Notebook: a minibinder against a bacterial tetrahydropicolinate acyltransferase

The target is 2,3,4,5-tetrahydropyridine-2,6-dicarboxylate N-acetyltransferase from Bacteria, an enzyme of lysine biosynthesis. The binder is a 75-residue minibinder. Mutations are tried one set after another, each on the best design so far, which I call the incumbent.

Target sequence: MPERAIHGLFKRALQTLARVAPGAKSLRVTLHRWRGVTIGEGAWIGYDVILETSRPHLVRIGARSVISIRAMFVAHFRGAEGITVEDDVFIGPGAIILPNVTIGRGAVVTAGSVVSSSVPPMTVVQGNPARPIAMCGVTLAGDHTLAAFYRSLRPIKKAPRAER

Starting design: GDDFDDDDFDEDIRPFLFLNSLLRQMYDALDDFDDDDEEYEKVFEQMFDQAEEFFDENNIAFGQTVREFFEANFQ

Co-folded model of the target and the binder:
Amino acid sequence: MPERAIHGLFKRALQTLARVAPGAKSLRVTLHRWRGVTIGEGAWIGYDVILETSRPHLVRIGARSVISIRAMFVAHFRGAEGITVEDDVFIGPGAIILPNVTIGRGAVVTAGSVVSSSVPPMTVVQGNPARPIAMCGVTLAGDHTLAAFYRSLRPIKKAPRAER
Amino acid sequence: GDDFDDDDFDEDIRPFLFLNSLLRQMYDALDDFDDDDEEYEKVFEQMFDQAEEFFDENNIAFGQTVREFFEANFQ
Repeated sequence: MPERAIHGLFKRALQTLARVAPGAKSLRVTLHRWRGVTIGEGAWIGYDVILETSRPHLVRIGARSVISIRAMFVAHFRGAEGITVEDDVFIGPGAIILPNVTIGRGAVVTAGSVVSSSVPPMTVVQGNPARPIAMCGVTLAGDHTLAAFYRSLRPIKKAPRAER
Repeated sequence: GDDFDDDDFDEDIRPFLFLNSLLRQMYDALDDFDDDDEEYEKVFEQMFDQAEEFFDENNIAFGQTVREFFEANFQ
């Protein structure tokens, strides 16, 4: 068996284990770090999260960021620059992060969104494809309360409509 | 504490699905181009009131962090 094939099987086995292992801030994080994912201090990796099956080194996750249940990161397309999640980012349940994006500090990817373009800091994105829908004044993933986060939301101004 | 106690397979995602709905509602409620800060403030206050009501009706403490919420849910 070629040495490269054995390493690939090992990395895939570790991701399978990390998907179901307990310890969102401990064992699950450790297993992904062993796979080659860069993960900052205090990150939360939800149950059944997929952090790039074949090229885990293309994924970087910043400090205190929350990757919610069943989020999926796909970073391995040809020419991929990878995926960078900055500090204090919240990735909502079931979100899909596509190659070649940076998700800025304190940004929020809402549940089920598909991110195909980089997200500015402190910006809330929603949809498929995900588009900015609000700004936030405090982080959802950090040490602020849910109430403080909701109080900090600001709408994004729309383009003017034609005269009505 | 040891995080191994949180081997629950179901994060409670209701607050984050509600967030989706609320943000869409807010976006749809505002005029496309409107410099009226009073209208923005009214929609903003309604949004916060709806969030407070949602959390109260579901017995979820609005004054906690996301991490505290997840950790309480896994006990």

The starting binder has three helices joined by loops, and the pose below is the modelled one. Helix 1 carries much of the contact: Phe16 lies on target Phe90 and Pro93, Leu19 and Leu22 meet target Tyr150, and Asn20 hydrogen-bonds to target Thr110. Helix 2 adds Phe44, Phe48 and Phe55 around target Leu146, Tyr150 and Arg151. The loop before helix 3 pairs backbone to backbone with target Leu146 and Ala147, and helix 3 brings Val66, Arg67, Phe70 and Glu71 toward target Phe90, Arg64, Trp44 and Lys25. Everything here is computed, not measured: a structure prediction model supplies the poses, and each effect comes from comparing how it rates the interfaces. Whether any of these designs really binds is unknown.

Here's my read on E71Y, in helix 3: probably a large loss in affinity. In the incumbent, Glu71 forms a salt bridge with target Lys25 and lies against target Trp44. The mutant is not placed with confidence, so its new contacts can't be read. A likely reason is charge, since tyrosine cannot replace glutamate's negative partner for the lysine. Glu71 stays.

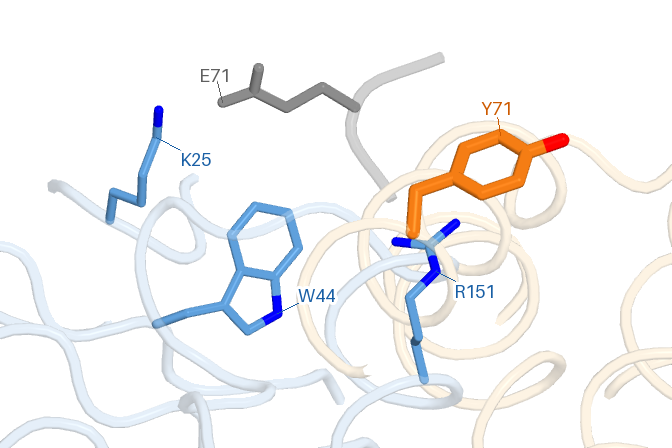
Close-up of E71Y laid onto the earlier design's pose, with the old side chain gray, the new one orange and target residues Lys25, Trp44 and Arg151 blue. Only one of the repeated predictions is pictured each time, with dashes for its possible hydrogen bonds; the text follows the consensus of the predictions, so the two can differ.

Once R67Y is introduced, also in helix 3, the binder becomes neither a tighter nor a weaker binder, by prediction. Arg67 hydrogen-bonds to the backbone of target Gly42, Arg64 and Ala141. Tyr67 keeps only the bond to the Arg64 backbone but settles against target Trp44, Val66 and Gly142. Perhaps the aromatic contacts make up for the lost polar ones. The mutation is not carried forward.

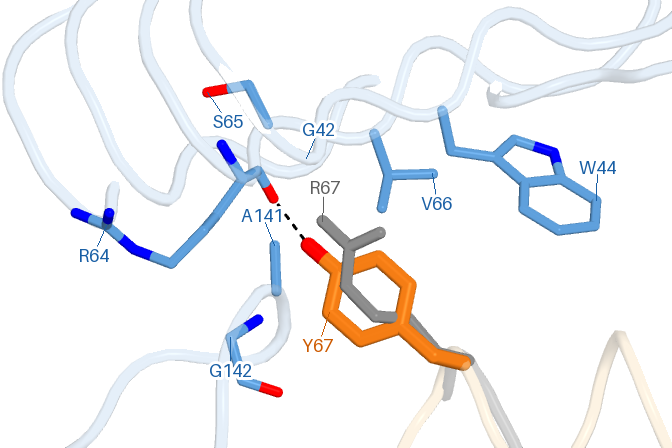
Close-up of R67Y, with target residues Gly42, Trp44, Arg64, Ser65, Val66, Ala141 and Gly142.

After F9W, F44Y and F70P together, the binder is predicted to hold on to the target far more loosely than the incumbent does. Trp9 keeps the contact with target Tyr47. Tyr44, in helix 2, still meets target Leu153 and Arg154, trading Arg151 for Pro155. Pro70 loses Phe70's contact with target Trp44, and neighboring Glu71 loses both its salt bridge to Lys25 and its contact with Trp44. Proline fits poorly inside a helix, which may explain the damage there, but the three mutations are not separated. The incumbent is unchanged.

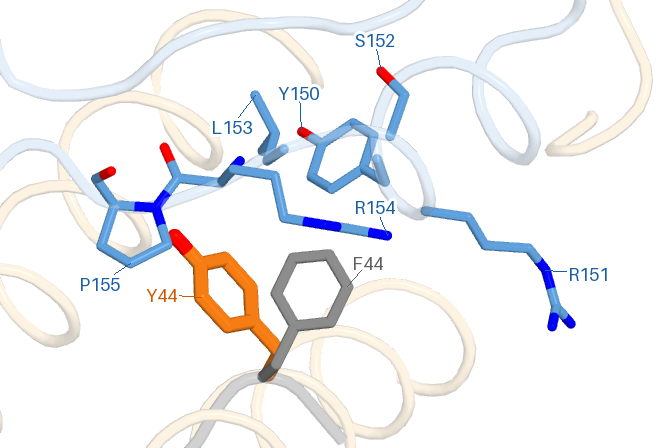
Close-up of F44Y, with target residues Tyr150, Arg151, Ser152, Leu153, Arg154 and Pro155.

On the matter of F55I, in helix 2, predicted binding suffers badly. Phe55 packs against target Leu146 and Tyr150; the mutant has no reliable pose to compare. Isoleucine is still greasy but smaller and not aromatic, so the site may need the ring's bulk. Phe55 stays.

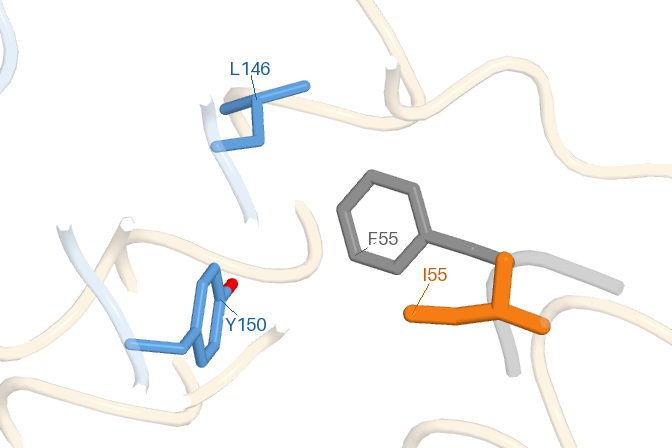
Close-up of F55I laid onto the earlier design's pose, with target residues Leu146 and Tyr150.

If F70L is applied to the binder, binding is expected to go up. Leu70 keeps Phe70's contact with target Trp44. Elsewhere Thr65 gains target His144, while Glu11 loses its hydrogen bonds to Trp44 and the Ile69 backbone, and Leu30 leaves Pro155. That list shows more lost than gained, so the contacts don't explain the improvement. Leu70 is carried forward.

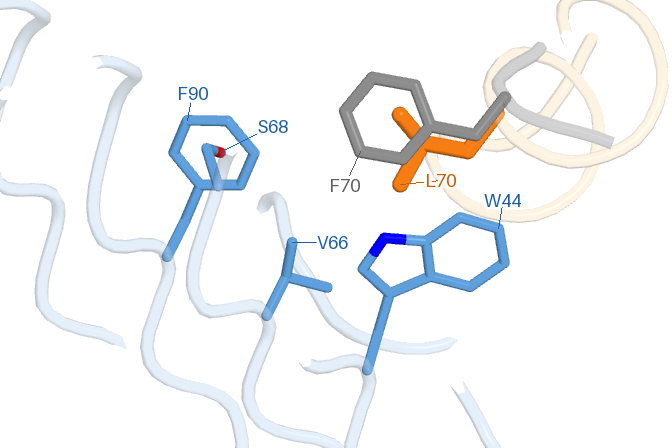
Close-up of F70L, with target residues Trp44, Val66, Ser68 and Phe90.

Here's my read on M26L, L30T and V66L together: probably a gain in affinity. In helix 1, Met26 only grazes target Ile133 and Ala134, whereas Leu26 packs against Pro155. Thr30 also makes a firmer contact with Pro155 than Leu30 does. In helix 3, Leu66 keeps Val66's neighbors, target Phe90, Leu140 and Leu146. Leu23, itself unchanged, now reaches target Val124 and Leu153, though Tyr27 drops a backbone hydrogen bond to Lys158. The added nonpolar contact probably helps, but no single mutation can claim it. All three join the incumbent.

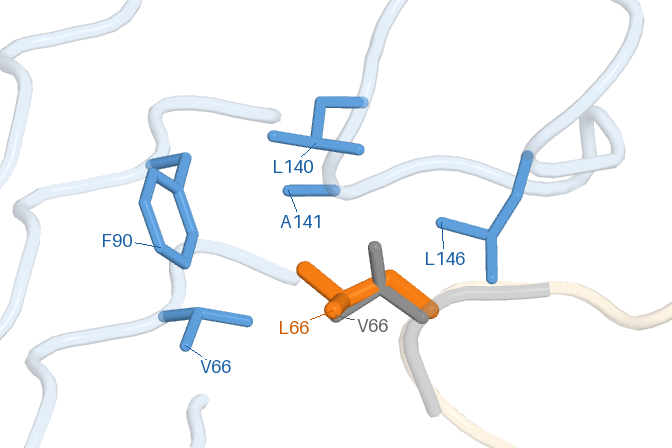
Close-up of V66L, with target residues Val66, Phe90, Leu140, Ala141 and Leu146.

Once L23Y is introduced, the binder becomes a far weaker binder, by prediction. Leu23, in helix 1, sits among target Val124, Ile133 and Leu153, and the mutant gives no trustworthy pose. Tyrosine is larger and carries a polar hydroxyl, which probably suits this greasy spot poorly. Leu23 stays.

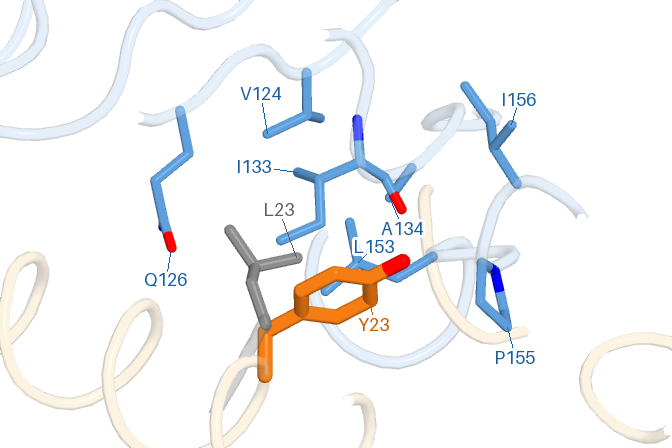
Close-up of L23Y laid onto the earlier design's pose, with target residues Val124, Gln126, Ile133, Ala134, Leu153, Pro155 and Ile156.

After F16Y, D35Q and L66M, the binder is expected to hold on to the target much more loosely than the incumbent does. Phe16 packs on target Phe90 and Pro93, Asp35 forms a salt bridge with target Lys157, and Leu66 covers Phe90, Leu140 and Leu146. None of the replacements is placed confidently. Glutamine has no charge to offer Lys157, which may contribute, but the blame cannot be divided. None is kept.

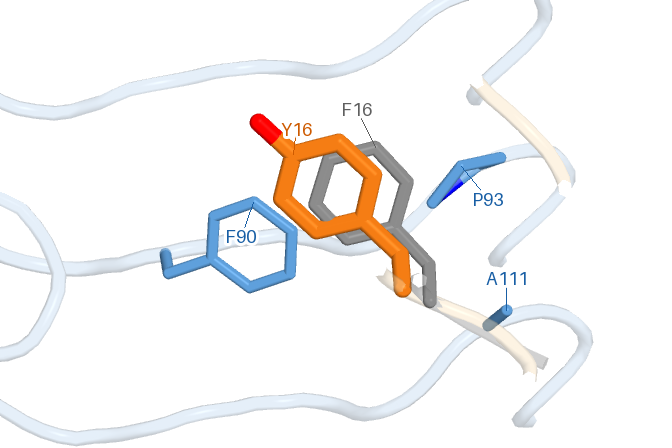
Close-up of F16Y laid onto the earlier design's pose, with target residues Phe90, Pro93 and Ala111.

On the matter of F44Y, A51K and L70M, predicted binding suffers heavily. Tyr44 actually gains contact with target Pro155, where Phe44 only brushes Leu153. Lys51 loses Ala51's contact with target Tyr150, and Met70 keeps Trp44 but gives up Val66. Leu19 and Leu23 also lose target Phe149 and Val124. Swapping a small alanine for a long, charged lysine is a plausible cause, though not an isolated one. The incumbent stands.

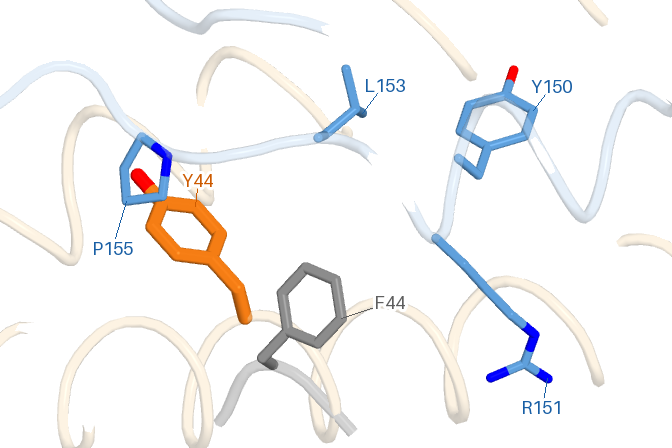
Close-up of F44Y, with target residues Tyr150, Arg151, Leu153 and Pro155.

If F16N is applied to the binder by itself, binding is predicted to go down, a clear loss but not among the largest. Asn16 still touches target Pro93 but no longer Phe90. Asparagine is smaller and polar, so it probably covers this nonpolar patch less well. Phe16 stays.

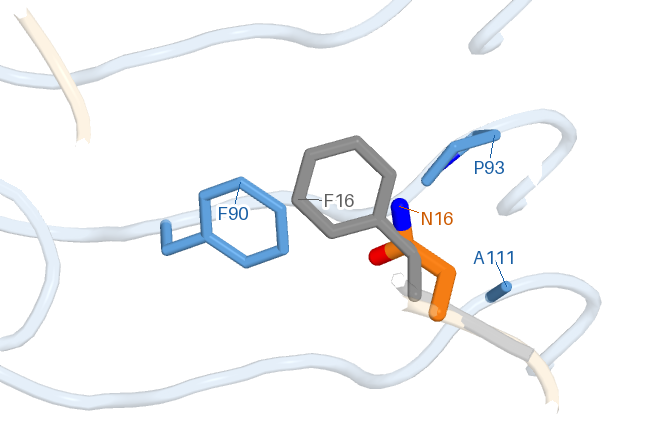
Close-up of F16N, with target residues Phe90, Pro93 and Ala111.

Here's my read on Q64K, in the loop before helix 3: probably a large loss in affinity. The backbone pairing with target Leu146 survives the mutation. Leu66 loses Leu146 and Arg67 loses Trp44, but these small changes don't account for so large a drop. Gln64 stays.

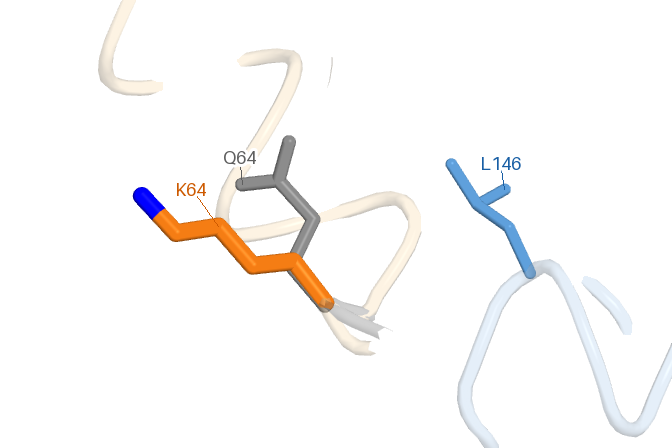
Close-up of Q64K, with target residue Leu146.

Once D5L and L22Y are introduced, the binder becomes a tighter binder, by prediction. Residue 5, near the start of helix 1, has no steady target contact before or after. Tyr22 keeps Leu22's place on target Tyr150 and adds Leu153. Thr30 gains a backbone hydrogen bond to Lys157 but leaves Pro155, and Leu66 leaves Leu146. Tyrosine's larger aromatic side chain may explain the extra contact, though the two mutations are not tested apart. Both are carried forward.

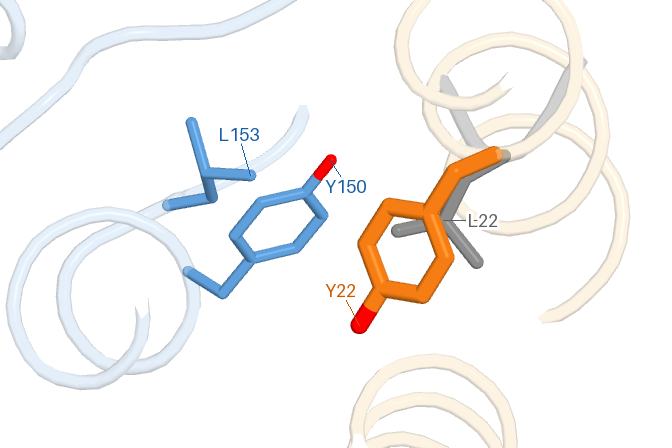
Close-up of L22Y, with target residues Tyr150 and Leu153.

After F16N, D31S and Q64K, the binder is expected to hold on to the target far more loosely than the incumbent does. The whole pose shifts. Asn16 now hydrogen-bonds to the backbone of target Ala111 and packs on Gln126, but Phe90 and Pro93 are lost. Ser31 loses a slight touch on Lys157, Lys64 loses the backbone pairing with Leu146, and Tyr27 leaves Ile133. One new polar bond probably cannot repay the lost nonpolar cover. The incumbent is unchanged.

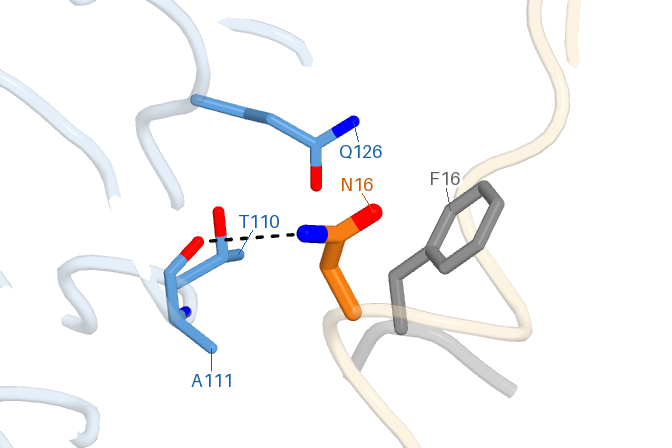
Close-up of F16N, with the old binder laid onto the new pose and target residues Thr110, Ala111 and Gln126.

On the matter of A51F, L66V and F74H, predicted binding suffers greatly, and the pose shifts again. Phe51 only skims target Tyr150, which Ala51 packs against. Val66 keeps Phe90 and Leu140, while His74 loses Phe74's contact with Trp44. Phe18 and Leu23 also lose target Tyr150 and Val124. Phenylalanine may simply be too big for position 51, but the mutations come as a set. None is kept.

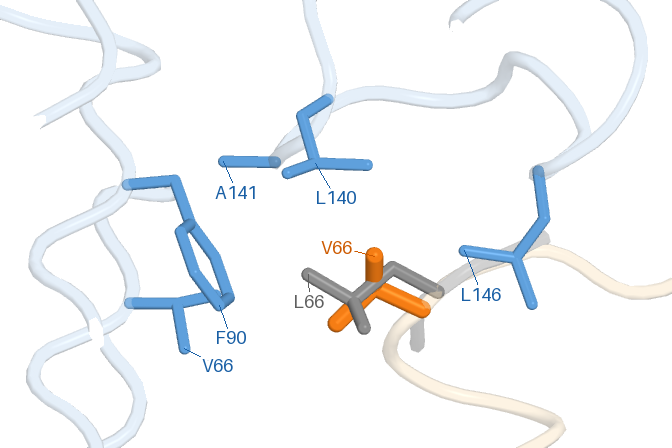
Close-up of L66V, with target residues Val66, Phe90, Leu140, Ala141 and Leu146.

If L17V, L19Y and F55G are applied to the binder, binding is predicted to go down sharply. Leu17 barely meets target Ala111, Leu19 packs on Phe149 and Tyr150, and Phe55 on Leu146 and Tyr150. No replacement has a dependable pose. Glycine has no side chain to fill Phe55's place, a likely contributor. The incumbent stands.

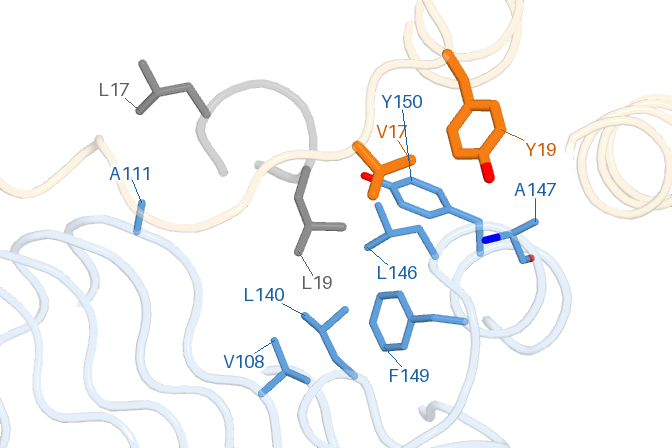
Close-up of L19Y and L17V laid onto the earlier design's pose, with target residues Val108, Ala111, Leu140, Leu146, Ala147, Phe149 and Tyr150.

Here's my read on D34H, Y40K and F62V: probably a large loss in affinity. Position 34 touches nothing steadily either way, and Lys40 loses Tyr40's light contacts around target Pro155. Val62 drops Phe62's packing on Leu146 and Tyr150 and its backbone pairing with Ala147. Valine's smaller size probably leaves that patch less covered, though the effect is shared among three mutations. None is kept.

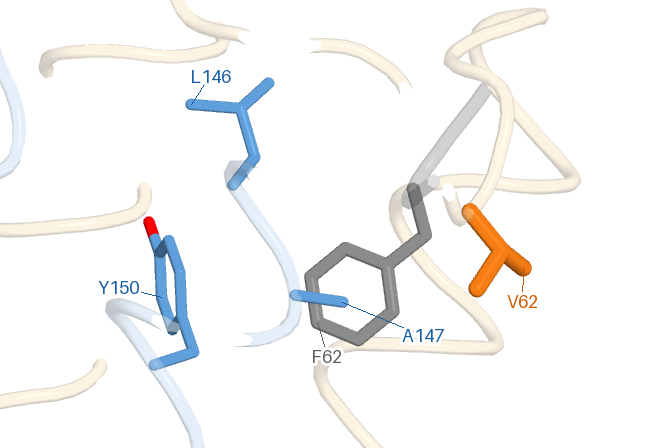
Close-up of F62V, with target residues Leu146, Ala147 and Tyr150.

The incumbent is therefore the design with D5L, L22Y, M26L, L30T, V66L and F70L, predicted to bind far better than the start, with a confidently modelled interface.

Final design: GDDFLDDDFDEDIRPFLFLNSYLRQLYDATDDFDDDDEEYEKVFEQMFDQAEEFFDENNIAFGQTLREFLEANFQ

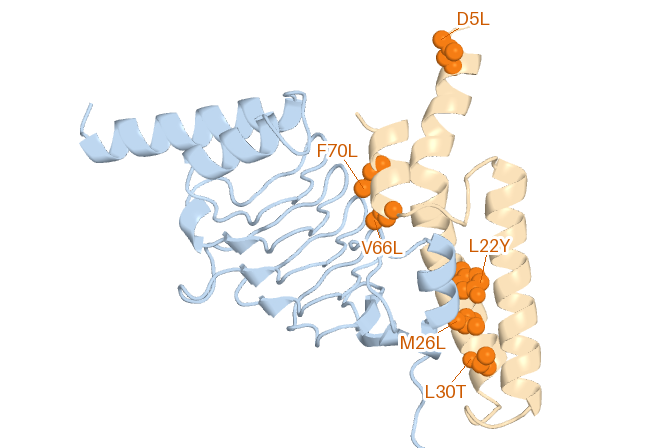
The whole final complex, target pale blue and binder pale orange, with side chains that differ from the start as orange spheres.

What this target wants, as far as the predictions show, is a mostly nonpolar binder face with a few well-placed charges. Helix 1 carries the center. They favor leucine at 23, among target Val124, Ile133 and Leu153, and phenylalanine at 16, over Phe90 and Pro93, where asparagine loses even alone. Tyrosine at 22 and leucine at 26 arrive in winning sets, so their own shares are unknown. Position 55 favors phenylalanine against Leu146 and Tyr150: isoleucine alone fails badly. Phe62 probably does similar work nearby. In helix 3, leucine at 70 beats phenylalanine on Trp44, and Glu71 is best kept for Lys25. Leucine at 66 looks suitable, though it is never tested alone. Position 67 is more forgiving, with tyrosine matching arginine in the starting design. The predictions advise against lysine at 64, and probably against lysine or phenylalanine at 51, where small alanine meets Tyr150.